Designing a minibinder against 6-carboxy-5,6,7,8-tetrahydropterin synthase

The target was bacterial 6-carboxy-5,6,7,8-tetrahydropterin synthase.

Target sequence: MILVRKYSFQAARKLTKIAPDHICANLHGHTFHITIRIEGPINKKNDFVMDFYDIDKIFNKSVFNLLDHKYLNDIKGLESPTTENLAKWIWNKLVKKLPILKEVNVFENDVYGCVYKGD

Starting binder: MRERAIEILRRLARGEEISEEEYEVLAEVAKENSSRRGGSPLENVIIFVAQLHQKGIPISKESIIRFAAGFSEELRRLFPGVKPPRR

In silico complex, binder last:
Amino acid sequence: MILVRKYSFQAARKLTKIAPDHICANLHGHTFHITIRIEGPINKKNDFVMDFYDIDKIFNKSVFNLLDHKYLNDIKGLESPTTENLAKWIWNKLVKKLPILKEVNVFENDVYGCVYKGD
Amino acid sequence: MRERAIEILRRLARGEEISEEEYEVLAEVAKENSSRRGGSPLENVIIFVAQLHQKGIPISKESIIRFAAGFSEELRRLFPGVKPPRR
Repeated sequence: MILVRKYSFQAARKLTKIAPDHICANLHGHTFHITIRIEGPINKKNDFVMDFYDIDKIFNKSVFNLLDHKYLNDIKGLESPTTENLAKWIWNKLVKKLPILKEVNVFENDVYGCVYKGD
Repeated sequence: MRERAIEILRRLARGEEISEEEYEVLAEVAKENSSRRGGSPLENVIIFVAQLHQKGIPISKESIIRFAAGFSEELRRLFPGVKPPRR
């Protein structure tokens, strides 16, 4: 069974390894949309794969509270804060506390995004 | 103070310079709203402007517009002809 949980947060960034005349080389903001997918068996004791409350506690502490309303370039590991690097960063913050994590989606708007499934 | 903060933000978006006292108004509104999830797109712009100013990061009218365009479709409509940030 796959559980799906969606989150969103606002952050500012600038991309540092692209042409200087690119619009995203300048300071800008996004509402980032995060989707995580978790895969495991339904527990016969309570008929849950995992309680969404417990998922939210992990996500909030490990990801949301560190990224929401932040300038991403100041965050260790996000000095080059592409959407791809943000997806990897989120995965690495979650995977040890949430070993059943299978996928992180990061969308920088309703059109452009990436999917990371670990290595 | 919220209404004054909105007017200060509009002046920044027009390219006007504002005083340090006016940035303090933005900072006070940002402090009151910084712990809220799901704040309005306009409040989010105020929070970022105040935070980046405190870090010594220059804020241009183009940055205000790019924040608005990046945070909501509704805010983008206040600045016709502005394209959203795209990679």

All structures and changes in binding were computed, and none was checked by experiment.

1. Binder Phe71, in helix 4, was changed to His, and loop residue Arg86 to Ser. The starting design, which served as parent until a variant beat it, had no reliable placement on the target, so neither residue had known contacts. With these substitutions, predicted affinity fell. The variant could not be placed either, leaving the loss unexplained.

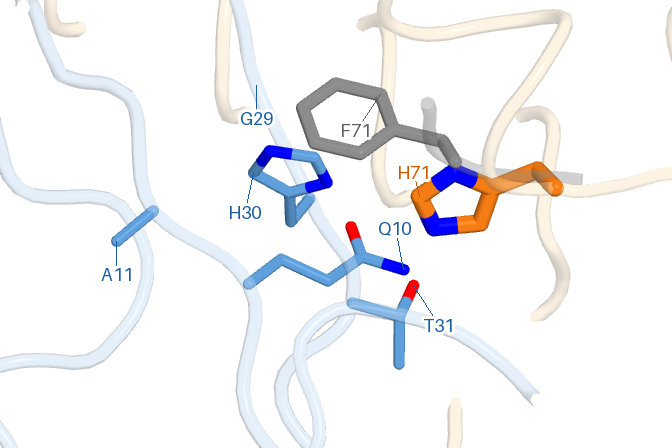
Phe71 to His near target Gln10, Gly29 and His30, with the old side chain gray, the new one orange and target residues blue. Only one of the repeated predictions is pictured each time, with dashes for its possible hydrogen bonds; the discussion ignores those that don't recur across predictions.

2. Arg66 to Ser and Phe67 to Ala shortened two helix 4 side chains whose partners were still unknown. For this binder, the pair was predicted to hinder binding. No dependable pose emerged to show why.

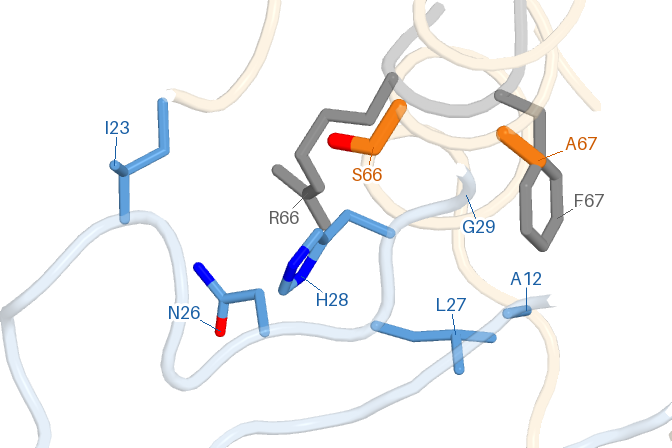
Arg66 to Ser and Phe67 to Ala near target Ile23, Leu27 and His28.

3. Phe71 to Trp enlarged the aromatic side chain, which as yet had no assigned contacts. Under this substitution, modelled binding was worse. The larger ring did not settle the binder into a definite site.

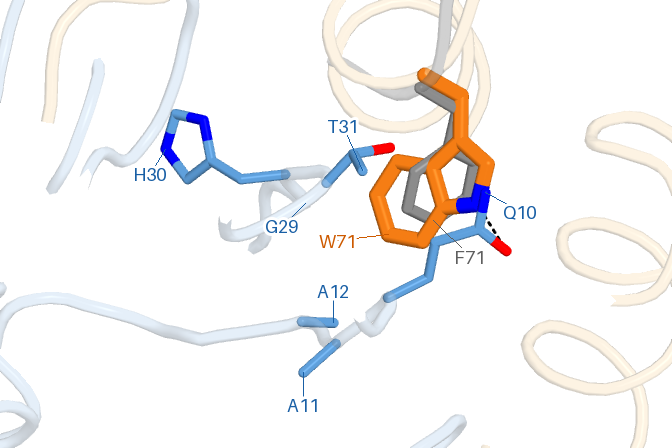
Phe71 to Trp near target Gln10, Ala12 and His30.

4. Phe71 to His returned, now with Lys83 to Ala at a loop position that also lacked known partners. The computed affinity dropped, and the pose remained uncertain. Both His71 variants had lost, but neither isolated the histidine's effect.

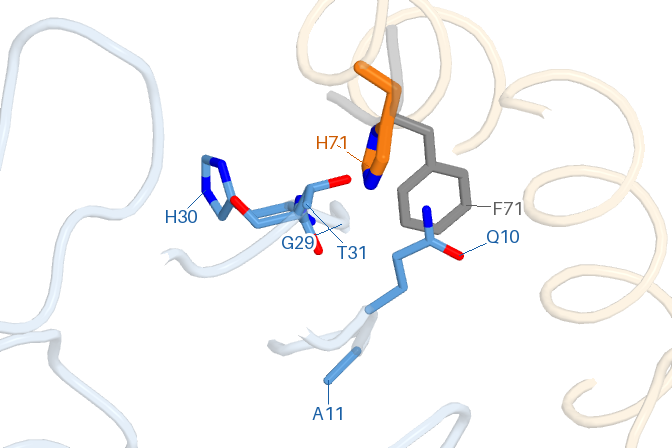
Phe71 to His near target Gln10, His30 and Thr31.

5. Asn44 to Asp and Phe48 to Met altered helix 3 of the still unplaced parent. Together they were predicted to help binding greatly, and the variant became the parent. It had a well-defined pose: Asp44 lay against target Gln10 and hydrogen-bonded to target His69, while Met48 contacted target Ala11, Ala12, His69 and Lys70. A carboxylate is a good hydrogen-bond acceptor, and flexible methionine may have fitted where a rigid ring could not, though neither substitution was tested alone.

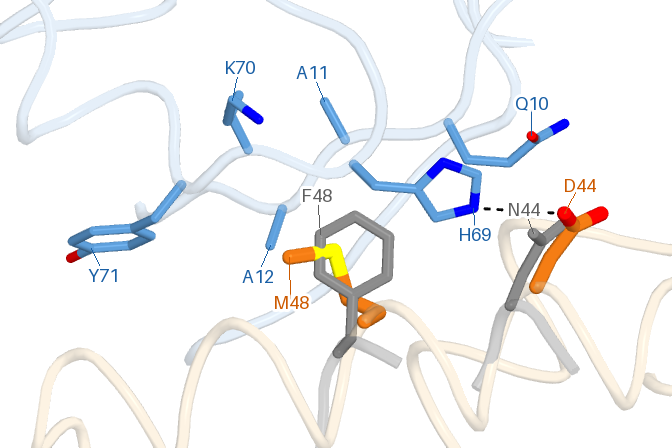
Asn44 to Asp and Phe48 to Met near target Gln10, Ala12, His69 and Lys70.

6. Arg66 to Asn replaced a side chain that lay along target Ile23, Asn26 and His28 and hydrogen-bonded to the backbone of target Leu27. Predicted binding was worse under this change. Asn66 kept only the His28 contact, probably because it was too short to span the target loop as arginine had.

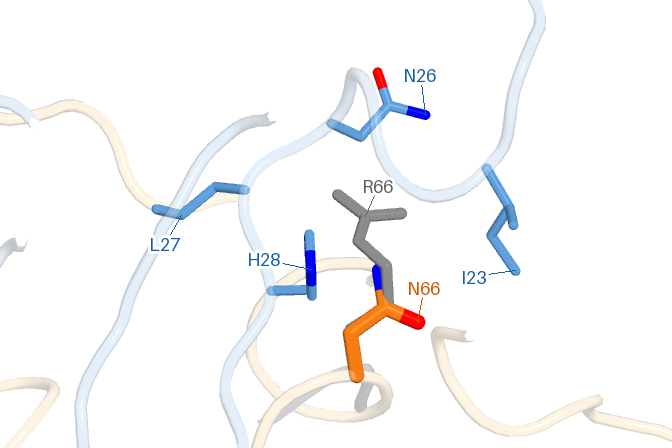
Arg66 to Asn near target Ile23, Asn26, Leu27 and His28.

7. Gly70 to Leu in helix 4 was paired with Pro85 to Met in the tail. The glycine had shared a backbone-to-backbone hydrogen bond with target Thr31, and the proline had rested on target His28 and His30. So modified, the binder fell sharply in predicted affinity and lost its defined pose. Leucine may have blocked the close approach that glycine allowed, or the tail may have needed proline's rigidity.

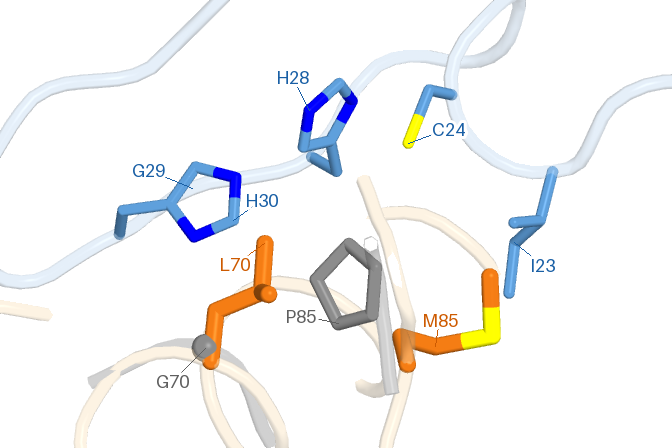
Gly70 to Leu and Pro85 to Met, overlaid on the parent's pose, near target His28, Gly29 and His30.

8. Phe67 to Tyr came with Arg86 to Ile. Phe67 had nestled against target Ala12, Leu27, His28 and Gly29, while Arg86 had touched and hydrogen-bonded to target Tyr112. The pair hindered modelled binding severely, and the binder could no longer be placed reliably. A hydroxyl forced into a snug, largely nonpolar site was one plausible cause, although losing the arginine could also have mattered.

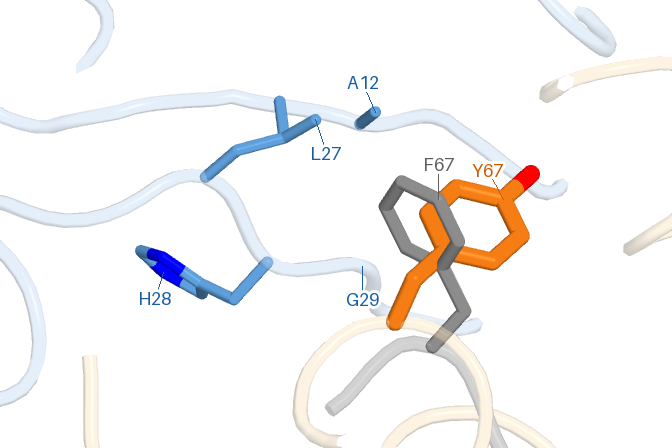
Phe67 to Tyr near target Ala12, Leu27, His28 and Gly29.

9. Arg86 to Val and Arg87 to Asn removed the positive charges from the end of the tail, where Arg86 had engaged target Tyr112 and Arg87 had formed a salt bridge with target Glu84. Under these substitutions, computed binding was weaker. Val86 still touched Tyr112 but made no hydrogen bond, and Asn87 offered Glu84 a hydrogen bond in place of the salt bridge. The weakened polar interactions likely accounted for the loss.

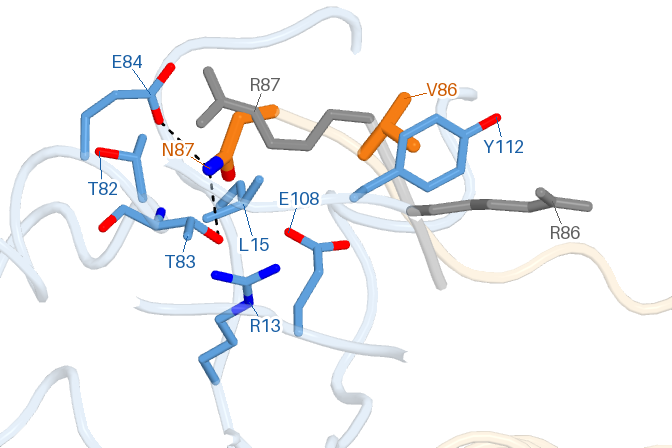
Arg86 to Val and Arg87 to Asn, with the parent overlaid on the new pose, near target Glu84 and Tyr112.

10. Leu52 to Tyr changed a helix 3 residue that leaned on target Tyr71. Through this one substitution, predicted affinity fell steeply. No trustworthy pose remained, suggesting that a site suited to leucine could not accommodate a longer, rigid side chain with a polar tip.

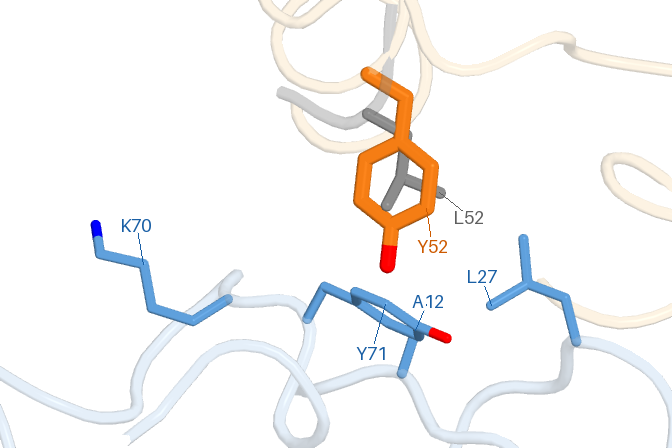
Leu52 to Tyr near target Ala12, Leu27, Lys70 and Tyr71.

11. Val45 to Leu enlarged a helix 3 residue that made no lasting contact with the target. For this binder, the change was predicted to help binding, and it was carried forward. Leu45 made no lasting contact either, but binder Leu52 gained one with target Ala12. Meanwhile binder Asp44 lost its hydrogen bond to target His69, and binder Ser63 its contact with target Leu27. Repacking within the binder may have adjusted helix 3, though the contacts alone did not explain the gain.

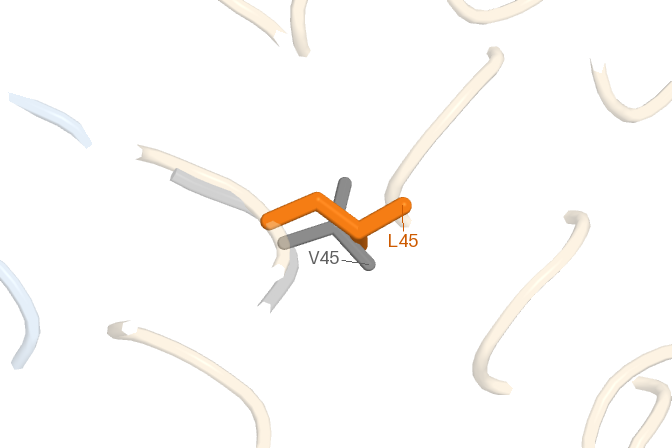
Val45 to Leu, with no target residue near enough to be drawn.

12. Arg66 to Asn was tried again, with Pro85 to Val. Arg66 had reached across target Ile23, Asn26, Leu27 and His28, and Pro85 had touched target His28 and His30. Modelled binding was far worse under the combination. Asn66 retained His28 and the Leu27 backbone bond but lost Ile23 and Asn26, while Val85 lost His30. This thinner packing apparently outweighed the return of the contacts lost in round 11.

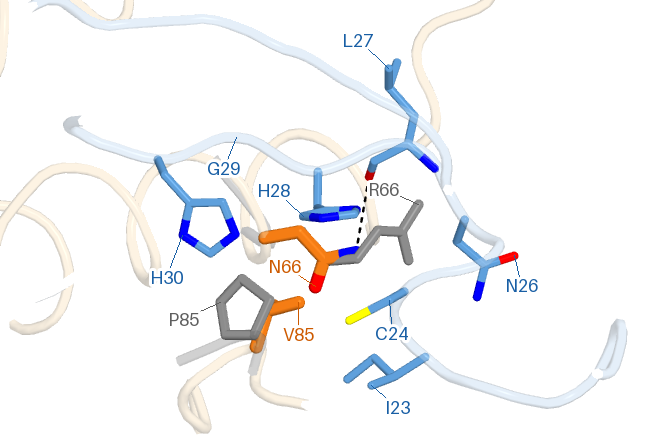
Arg66 to Asn and Pro85 to Val near target Ile23, Asn26, His28 and His30.

13. Binder Phe71 to Tyr was combined with Arg87 to Lys. Phe71 had lain against target Gln10, Gly29 and His30, its backbone hydrogen-bonded to target Thr31. In this parent, Arg87 had paired with target Glu84, touched target Leu15 and Cys24, and bonded through its backbone to target Arg13, His28 and Glu108. With both changes, predicted affinity dropped greatly. The new tyrosine kept the old contacts and added a hydrogen bond to the backbone of target Ala11, and binder Asp44 regained its bond to target His69. Lys87, however, touched only target Tyr112. Losing the tail's anchorage seemed the likelier cause, although a cost from the hydroxyl could not be excluded.

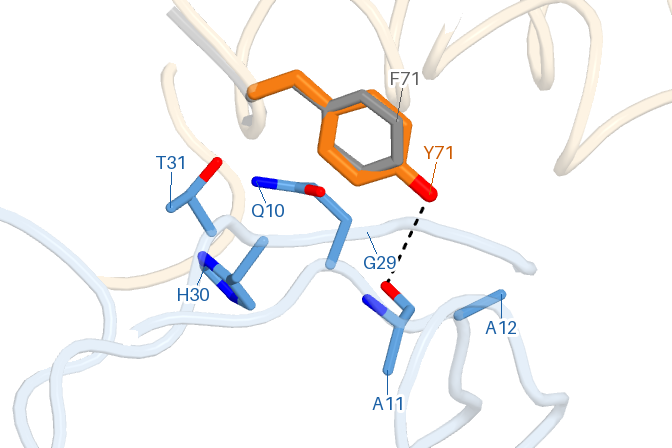
Phe71 to Tyr near target Gln10, Ala11, Gly29 and His30.

14. Leu9 to Trp put a bulky ring in helix 1, at a position with no persistent target contact. The substitution was computed to hinder binding. Trp9 did not engage the target either, so the contacts gave no explanation; it may have disturbed the binder's own packing.

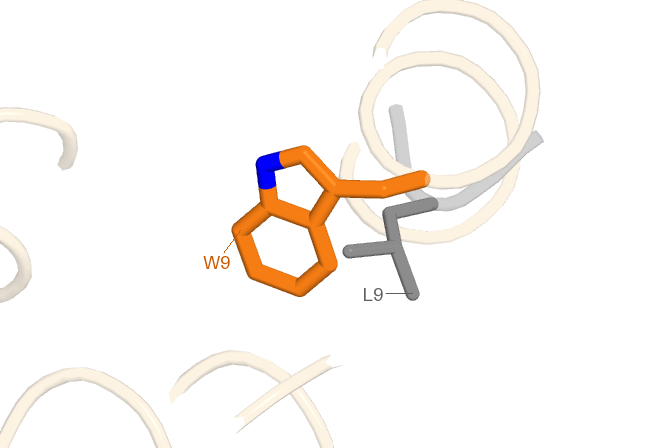
Leu9 to Trp, with no target residue close enough to appear.

15. Ile57 to Leu and Ile65 to Leu changed side-chain branching without changing size. Ile57, in a loop, had touched target Tyr71, whereas Ile65, in helix 4, had no regular target partner. Under this pair, predicted binding was better, and both were kept. Leu57 still met target Tyr71, binder Lys55 now joined it there, and binder Asp44 recovered its hydrogen bond to target His69. A subtle reseating of the binder could have been responsible, with neither substitution separately credited.

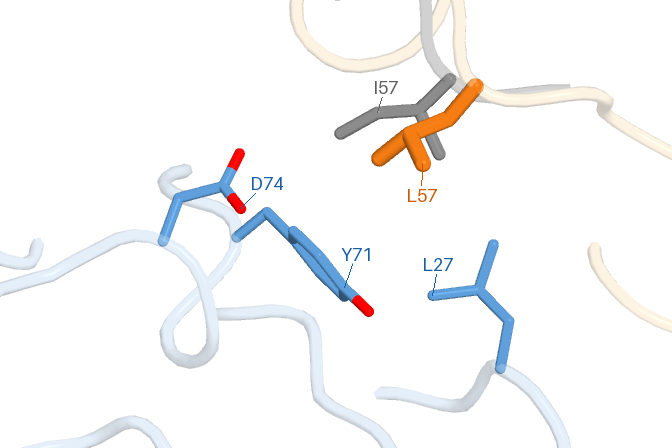
Ile57 to Leu near target Leu27, Tyr71 and Asp74.

16. Asp44 to Ser accompanied the charge reversal Arg66 to Glu. Asp44 had contacted target Gln10 and His69, hydrogen-bonding to the latter, and Arg66 had held target Ile23, Asn26, His28 and the Leu27 backbone. The pair was predicted to hinder binding strongly. Ser44 touched and hydrogen-bonded to both Gln10 and His69, but Glu66 kept only His28. Binder Pro85 also slipped off target His30, while binder Ser63 gained a bond to the target Leu27 backbone. Given round 6, losing arginine's reach probably contributed, though the serine's share was unknown.

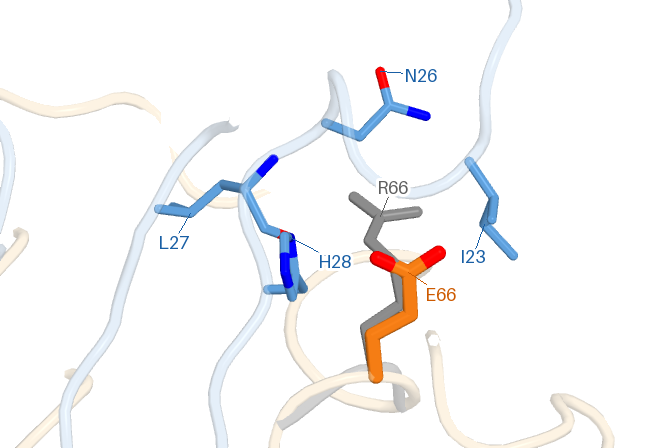
Arg66 to Glu near target Ile23, Asn26, Leu27 and His28.

The best design came from round 15 and carried Asn44 to Asp, Val45 to Leu, Phe48 to Met, Ile57 to Leu and Ile65 to Leu. It had a confidently modelled interface and was predicted to bind far better than the start.

Final binder: MRERAIEILRRLARGEEISEEEYEVLAEVAKENSSRRGGSPLEDLIIMVAQLHQKGLPISKESILRFAAGFSEELRRLFPGVKPPRR

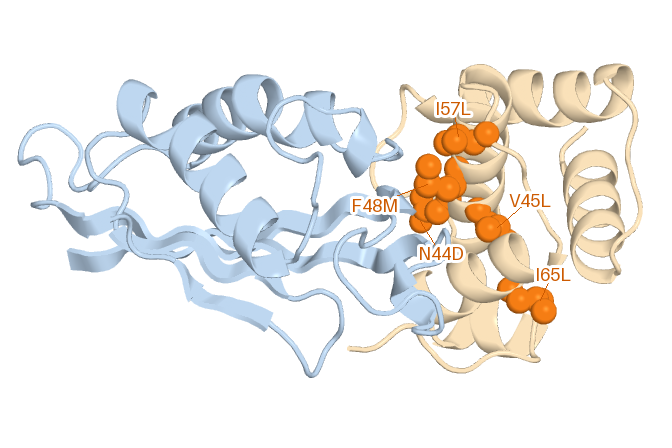
The final complex, with the target pale blue, the binder pale orange and the side chains that differ from the start as orange spheres.

On helix 3, the predictions favored Asp44 as a hydrogen-bond partner for target His69, together with flexible, nonpolar Met48 over target Ala11 and Ala12. They favored aliphatic Leu52 and Leu57 against target Tyr71, where binder Lys55 also packed while forming a salt bridge with target Asp74. Leucines at binder positions 45 and 65 may have supported the interface indirectly.

On helix 4, the preferred arrangement had long Arg66 across the target segment from Ile23 to His28, Phe67 and Phe71 around target Gly29, and Gly70 against the backbone of target Thr31. In the tail, it had rigid Pro85 on target His28 and His30, Arg86 on target Tyr112, and Arg87 paired with target Glu84.

The predictions argued most directly against shortening binder Arg66 or placing large aromatic residues at positions 9 and 52. Paired substitutions also cautioned against adding hydroxyls to the interface phenylalanines, adding bulk at Gly70, or replacing the tail's Pro85, Arg86 and Arg87.